Nanobody variants against tRNA (adenine(22)-N(1))-methyltransferase

The target was tRNA (adenine(22)-N(1))-methyltransferase.

Target sequence: MKLSHRLETIASFVRRGSIIADIGTDHGYIPIYLVKEGISPRALAMDVRKGPLERAKRHVHEYGLEDRICLRQSDGLHKLEAGEADTIVIAGMGGELMVRILEEGRHVFESTERLILSPQSEPGNVRRFLETNGFCILRETMVRDEGKYYTVIEAGHGMMKYSRDCFYEYGRCLIEEKNGVFAGYLEKEKKTVEELIEKLSQNHSESARRRLMELKERQKIIKEAQDEMQGTD

Starting nanobody, numbered sequentially like the target: EVQLVESGGGVVQPGGSLRLSCAASGFTDNTYRMFWYRQAAGIERELIATILRRGIPIYVDSVKGRFTISRDNSENTMYLQMNSLRAEDTGLYYCARHEDPYGRDLYWGQGTLVTVSS

Predicted structure:
């Protein structure tokens, strides 16, 4: 079985011996890979919709893994019981939905050793949620896959508090390691924000002014991140 | 030198009990996650129980309700209490732990043999 670069990176964060719950599993690729490679002895593949679960069920059957991979319909973490998994994987969804899923899944937090999260939007909200709920970020990476950028966050129990907004918005681990993929992403973000500011600066409506204020705040945070990454030239 | 040493294996009749121990020595960090695996003849090693650093146990279905994993961090020792033993529980029982903070590989003990037969 061959995973995309993005999925391979997410799977690489799973510790050997972990029993995972893959939330929003879609095709079941991650659980199947982890169990087939002997990284995870068991897994739960969970999704709110029956279509993705039927696809996952067919794939699980094709690999002969029905006795080790449980398919379960669930709205996020609602149907996961404490002690069933020690590692929760959530990928392929926006950060606001991810925070809601985690917030409604507090009943499994004590038996969870690791969260492996790949939010497609608003990762700052995810990082702030982790801080306020007794988690700390242990490592992060960013991958570029078919022209798109994806972040992967691994969290465990602990305390964290960052000193600057850019660490929440862009990832302290990525900034401090001077991650090369992230540097490219940040430059793309900078250019996009600059172009939007230029276009909106000629519009004097109240909605345009509000949007412009948001973009200038983001520009400020991008500058913070770039300053933290730069050493002395 | 780091070591994991299992003990407590033996021969027991169906329905009987055994208690396995795993003594860890030489490790600089006692917080790493620990595991019990077993290996029946001709089969790959399988995870049966693990205990999280905060003492929370997790079991596979085949042993749930019959086996109890526990850990004594002051003595750096992990235990597996096995009750209501069955013939299919026969095998080598291995203690394991993560080798590094990222959990990429496991350090293994040598195993202790459990035989369940009449």
């Amino acid at each position: 079985m061959k995973l995309s670069h993005r999925l391979e990176t997410i799977a690489s964060f799973v510790r050997r011996g972990s029993i995972i719950a893959d939330i929003g599993t879609d095709h079941g690729y991650i659980p199947i890979y982890l169990v087939k490679e002997g990284i995870s002895p068991r897994a739960l593949a969970m999704d709110v919709r029956k279509g993705p679960l039927e696809r996952a069920k067919r794939h699980v059957h094709e690999y002969g893994l029905e006795d080790r991979i449980c398919l379960r319909q669930s709205d996020g973490l609602h149907k996961l019981e404490a002690g069933e998994a020690d590692t929760i994987v959530i990928a392929g969804m926006g950060g606001e939905l991810m925070v809601r899923i985690l917030e409604e899944g507090r009943h499994v937090f004590e038996s969870t050793e690791r969260l492996i999260l790949s939010p497609q939007s608003e990762p700052g909200n995810v990082r702030r949620f982790l801080e306020t709920n007794g988690f700390c970020i242990l490592r992060e990476t960013m991958v570029r896959d078919e022209g798109k950028y994806y972040t992967v966050i691994e969290a465990g129990h602990g305390m964290m508090k960052y000193s600057r907004d850019c660490f929440y918005e862009y990832g302290r681990c990525l900034i401090e390691e001077k991650n090369g993929v992230f540097a490219g992403y940040l430059e793309k973000e900078k250019k996009t924000v600059e172009e939007l500011i230029e276009k909106l600066s000629q519009n004097h409506s109240e909605s345009a002014r509000r949007r412009l204020m948001e973009l200038k705040e983001r520009q400020k945070i991008i500058k913070e991140a770039q300053d933290e990454m730069q050493g002395t030239d | 030198e780091v070591q994991l040493v299992e003990s407590g294996g033996g021969v027991v009749q169906p329905g009987g009990s055994l208690r396995l121990s795993c003594a860890a020595s030489g490790f600089t960090d006692n917080t790493y996650r620990m595991f019990w695996y077993r290996q029946a003849a001709g089969i790959e090693r399988e995870l049966i129980a693990t205990i999280l650093r905060r003492g929370i146990p997790i079991y596979v279905d085949s042993v749930k309700g019959r086996f109890t994993i526990s850990r004594d961090n002051s003595e750096n020792t992990m235990y597996l209490q096995m009750n209501s033993l069955r013939a299919e529980d026969t095998g080598l029982y291995y203690c394991a732990r993560h080798e590094d903070p990222y959990g990429r590989d496991l350090y293994w003990g040598q195993g202790t043999l459990v035989t369940v037969s009449s």

All structures and binding outcomes here were computed, not measured.

Round 1. Ile58Tyr and Asp105Glu altered a CDR2 residue lying against target Asp86 and a CDR3 residue salt-bridged to target Arg16. Binding was predicted to be far poorer than for the parent, the best design so far, here the starting sequence. No reliable pose emerged, so neither mutation could be singled out.

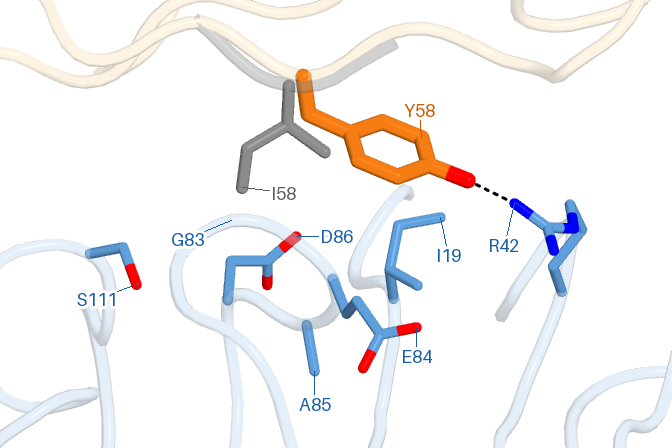
Ile58Tyr near target Gly83 and Asp86, with the old side chain gray, the new one orange and target residues blue. These views use one predicted model apiece and draw its polar contacts as dashes; the discussion ignores those that don't recur across predictions.

Round 2. Arg104Asp reversed the charge of a CDR3 residue whose backbone hydrogen-bonded to target Arg16. Modelled binding dropped sharply. The variant could not be placed confidently, and a backbone contact alone did not explain why the side chain mattered.

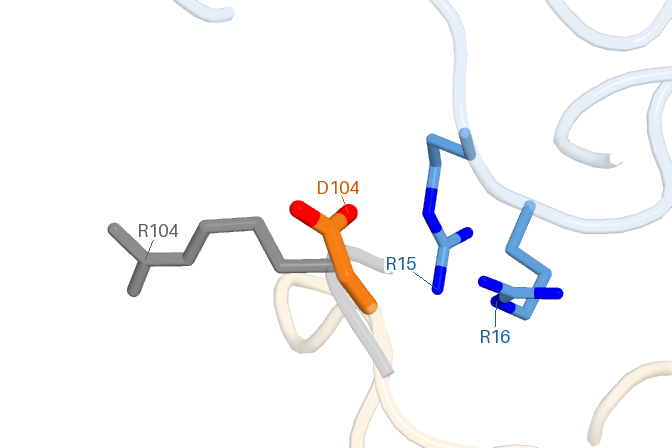
Arg104Asp near target Arg15 and Arg16.

Round 3. Arg33Tyr replaced a CDR1 residue salt-bridged to target Asp86 and Glu113, while Ile58Lys changed another neighbor of that aspartate. Carrying both, the nanobody was expected to be a far weaker binder than the parent. Its pose was uncertain; lost salt bridges or charge at a nonpolar position may have been responsible.

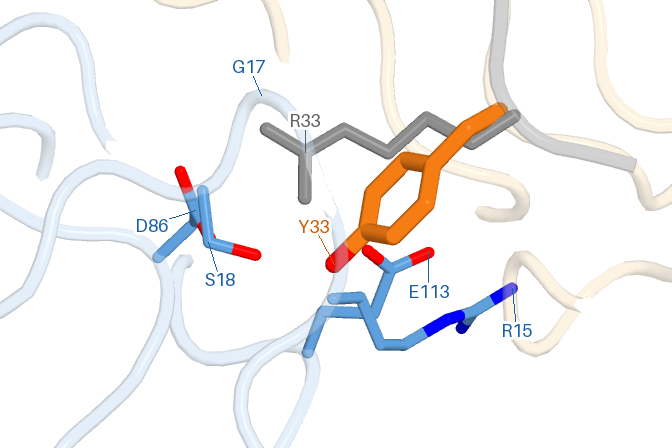
Arg33Tyr, laid onto the parent's pose, near target Asp86 and Glu113.

Round 4. Ile56Val shortened a CDR2 side chain resting on target Glu110 and Ser111, and Tyr102Gln replaced a CDR3 ring lying against target Arg139. The pair came out far ahead in predicted binding and became the parent. Val56 kept both contacts, while Gln102 only grazed target Arg15 and Arg139. These contacts did not explain the gain, and neither mutation was tested alone.

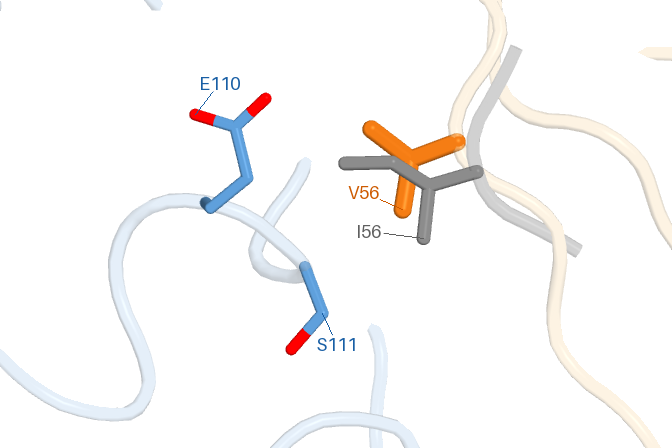
Ile56Val near target Glu110 and Ser111.

Round 5. His98Pro and Pro101His both changed CDR3. His98 had packed against target Arg15 and hydrogen-bonded to it and to the backbone of target Arg16; Pro101 had merely brushed target Arg15 and Arg114. In computed binding, this was a large step backward. No dependable pose remained. Proline cannot reproduce histidine's hydrogen bonds, and relocating a proline may also have reshaped the loop.

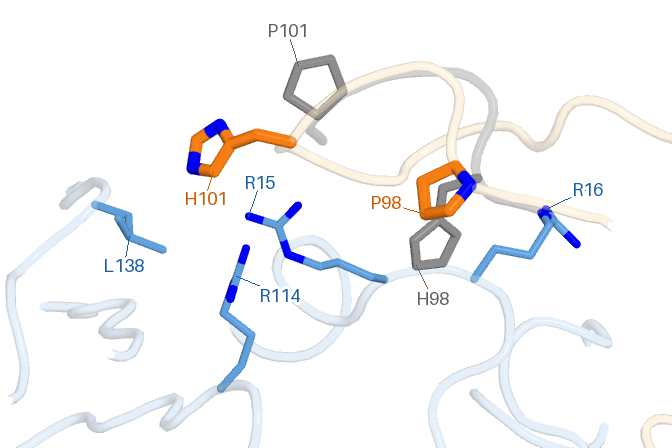
His98Pro and Pro101His near target Arg15, Arg16 and Arg114.

Round 6. Arg53Thr put a short polar side chain at a CDR2 position that scarcely reached target Glu113. The variant was predicted to associate more readily than the parent and was carried forward. Thr53 packed against target Glu113 and hydrogen-bonded to it through both backbone and side chain. This closer fit apparently outweighed binder Arg33 losing its salt bridge to that glutamate and a hydrogen bond to the backbone of target Gly17.

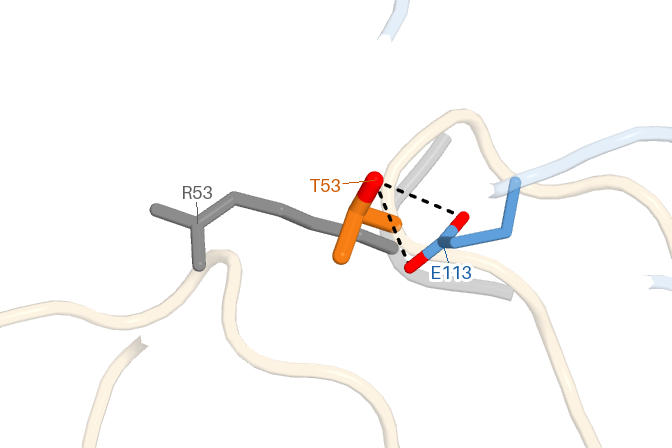
Arg53Thr near target Glu113.

Round 7. Arg33Gln neutralized a residue still packed against and salt-bridged to target Asp86, and Glu99Leu changed a CDR3 residue with no steady target contact. Binding was predicted to be better, and both mutations were kept. Gln33 hydrogen-bonded to target Asp86 and packed against target Glu113, while binder Thr53 lost its packing there. A neutral hydrogen-bonding partner seemed sufficient at position 33, though either mutation could have supplied the gain.

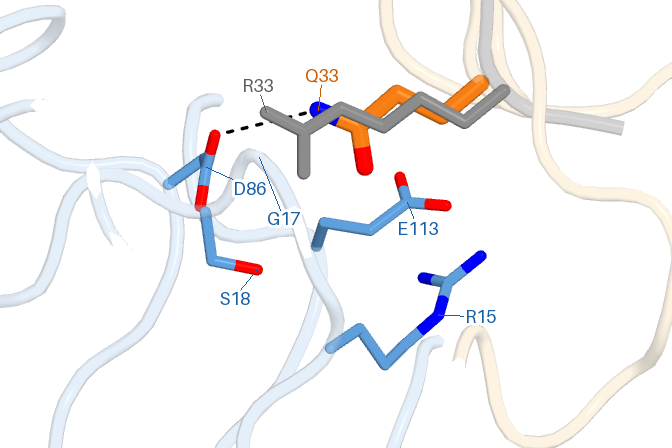
Arg33Gln near target Asp86 and Glu113.

Round 8. Phe35Arg replaced the CDR1 ring that lay on target Gly17. Modelled binding fell steeply. No trustworthy pose was found. Glycine leaves the backbone accessible, and a flat nonpolar ring probably covered it better than a flexible, charged chain could.

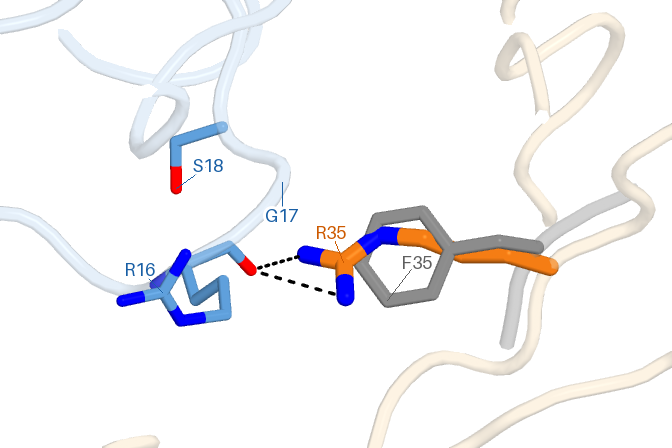
Phe35Arg near target Arg16, Gly17 and Ser18.

Round 9. Asp105Glu was tried alone, at a residue that by now only skimmed target Arg16. Carrying it, the nanobody was expected to bind much like the parent, which was retained. Glu105 made the same marginal contact. This cast suspicion on Ile58Tyr in round 1, although Asp105 had still formed a salt bridge in that earlier parent.

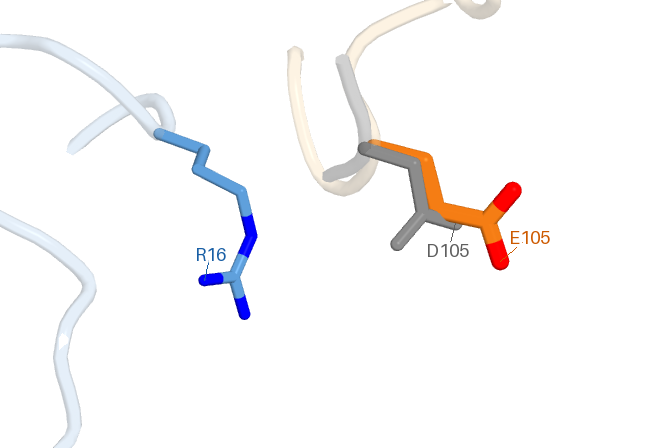
Asp105Glu near target Arg16.

Round 10. Ile58Ala trimmed a side chain packed against target Gly83 and Asp86, and His98Ala removed the ring bonded to target Arg15 and Arg16. The pair came out far behind the parent in predicted binding. The pose was unresolved, plausibly because alanine could replace neither the bulk nor the hydrogen bonds.

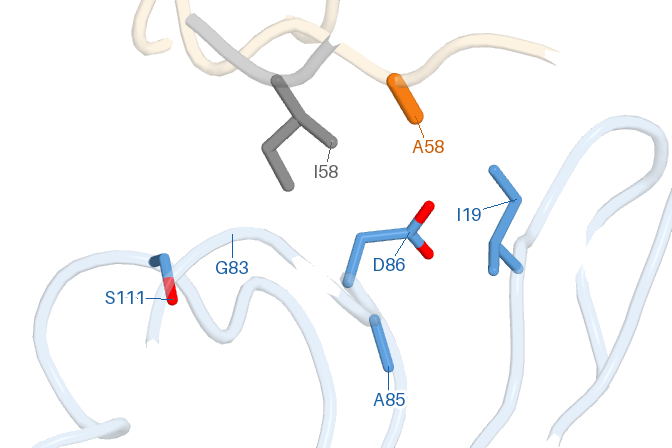
Ile58Ala near target Gly83 and Asp86.

Round 11. Arg54Lys changed a CDR2 residue that packed against and hydrogen-bonded to target His157, while Gly103Leu changed a CDR3 residue bonded backbone to backbone with target Arg16. In computed binding, this was a step backward. Lys54 kept only the packing, and Leu103 lost the backbone bond, just grazing target Arg15. Binder Arg104 exchanged its earlier bond to target Arg16 for a backbone-to-backbone one and gained contact with target Ser12, while binder Leu52 lost its packing against target Glu113. Either mutated position's missing hydrogen bond could have accounted for the decline.

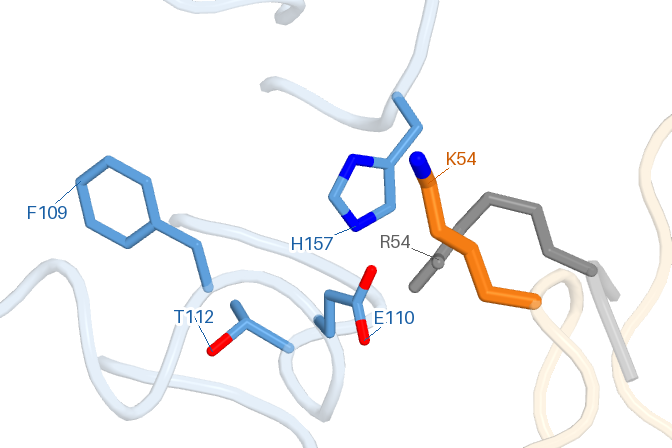
Arg54Lys near target His157.

Round 12. Gln102Leu made a side chain nonpolar where, in this parent, it rested against target Arg139. The variant was predicted to associate about as readily as the parent and was not kept. Leu102 packed against the same arginine, suggesting that the amide was dispensable.

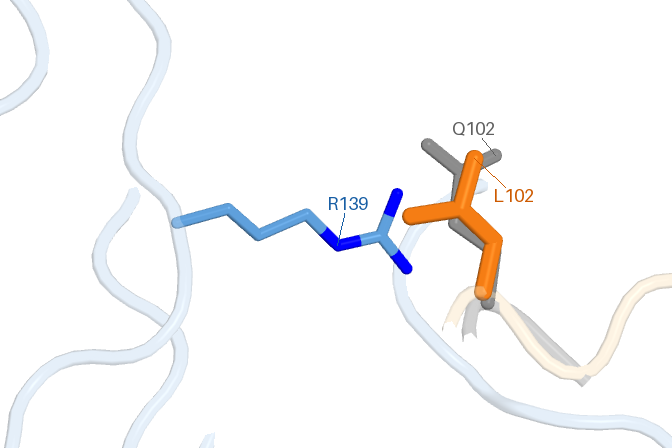
Gln102Leu near target Arg139.

Round 13. Phe35Asp and Val56Asn introduced polar groups where nonpolar ones had met the target, at Gly17 for the first and Glu110 and Ser111 for the second. Binding was predicted to be far poorer. The complex could not be modelled reliably. Together with round 8, this suggested that position 35 tolerated neither charge, though Asn56 may have contributed.

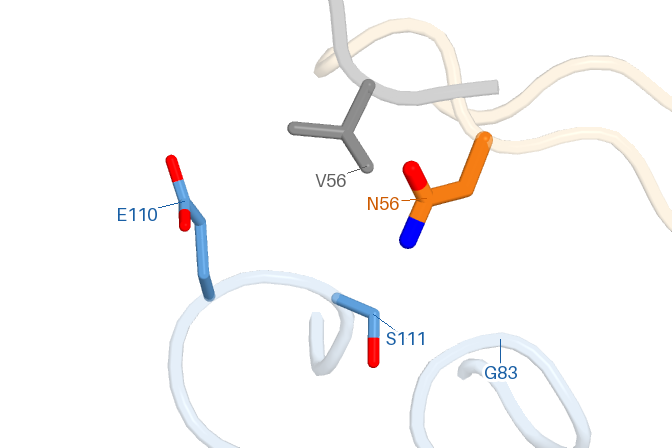
Val56Asn near target Glu110 and Ser111.

Round 14. Leu52Arg lengthened and charged a CDR2 side chain packed against target Ser111 and Glu113. Modelled binding dropped sharply. Yet Arg52 kept both contacts, reached target Asp86 and hydrogen-bonded to the backbone of target Ser111. Binder Ile58 also gained packing against target Ala85, and binder Gln102 a hydrogen bond to target Arg139. Binder Thr53, however, lost its side-chain bond to target Glu113. That loss, or the cost of burying a charge, may have outweighed the added contacts.

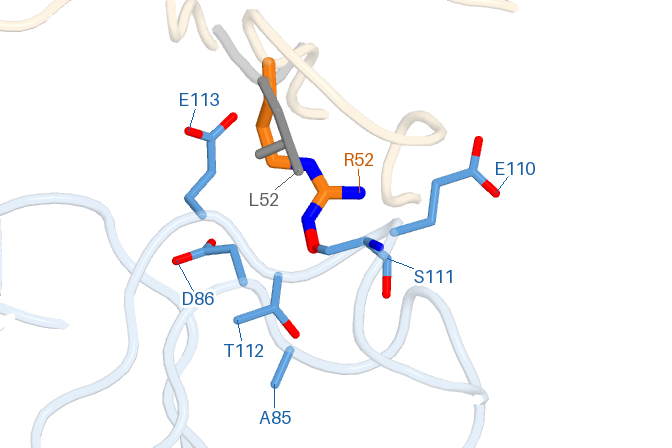
Leu52Arg near target Asp86, Ser111 and Glu113.

Round 15. Ile58Lys changed the residue against target Gly83 and Asp86, and Leu106Ile shifted the branching of a CDR3 side chain against target Arg16. Carrying both, the nanobody was expected to be a far weaker binder than the parent. No convincing pose emerged. Every variant lacking Ile58 had fared badly, hinting that its nonpolar shape mattered, but each carried a second mutation.

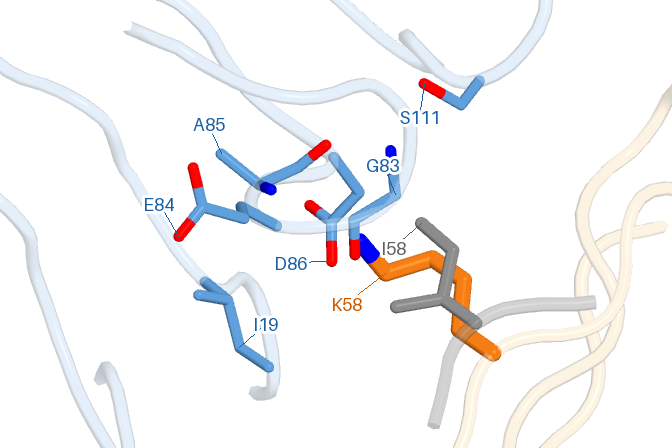
Ile58Lys near target Gly83 and Asp86.

The best design came from round 7 and carried Arg33Gln, Arg53Thr, Ile56Val, Glu99Leu and Tyr102Gln. It had a confidently modelled interface and was predicted to bind far better than the start.

Final sequence: EVQLVESGGGVVQPGGSLRLSCAASGFTDNTYQMFWYRQAAGIERELIATILTRGVPIYVDSVKGRFTISRDNSENTMYLQMNSLRAEDTGLYYCARHLDPQGRDLYWGQGTLVTVSS

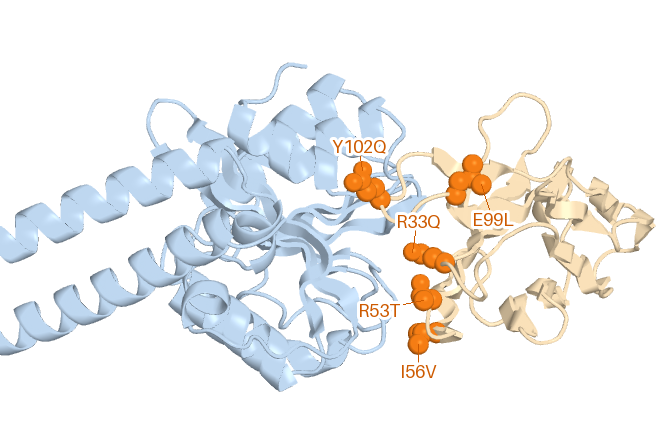
The final complex, with the target pale blue, the binder pale orange and side chains that differ from the start as orange spheres.

Around the target's acidic Asp86, Glu110 and Glu113, the predictions favored neutral binder residues: Gln33 and Thr53 for hydrogen bonds, and Leu52, Val56 and Ile58 for packing. Along target Arg15 to Gly17, they favored the binder's aromatic Phe35, hydrogen-bonding His98 and backbone bonds from Gly103 and Arg104. Binder Arg54 on target His157, Leu106 on target Arg16 and the untested framework Leu47 on target Ile19 and Pro41 completed the interface. Binder position 102 accepted glutamine or leucine, and 105 took either acidic residue in the final background.

The predictions argued against charge at binder position 35, arginine at 52 and aspartate at 104. Paired mutations also cautioned, less conclusively, against replacing Arg54, Ile58, His98 or Gly103. Neither extra contacts nor positive charge facing the target's acidic residues ensured better predicted binding.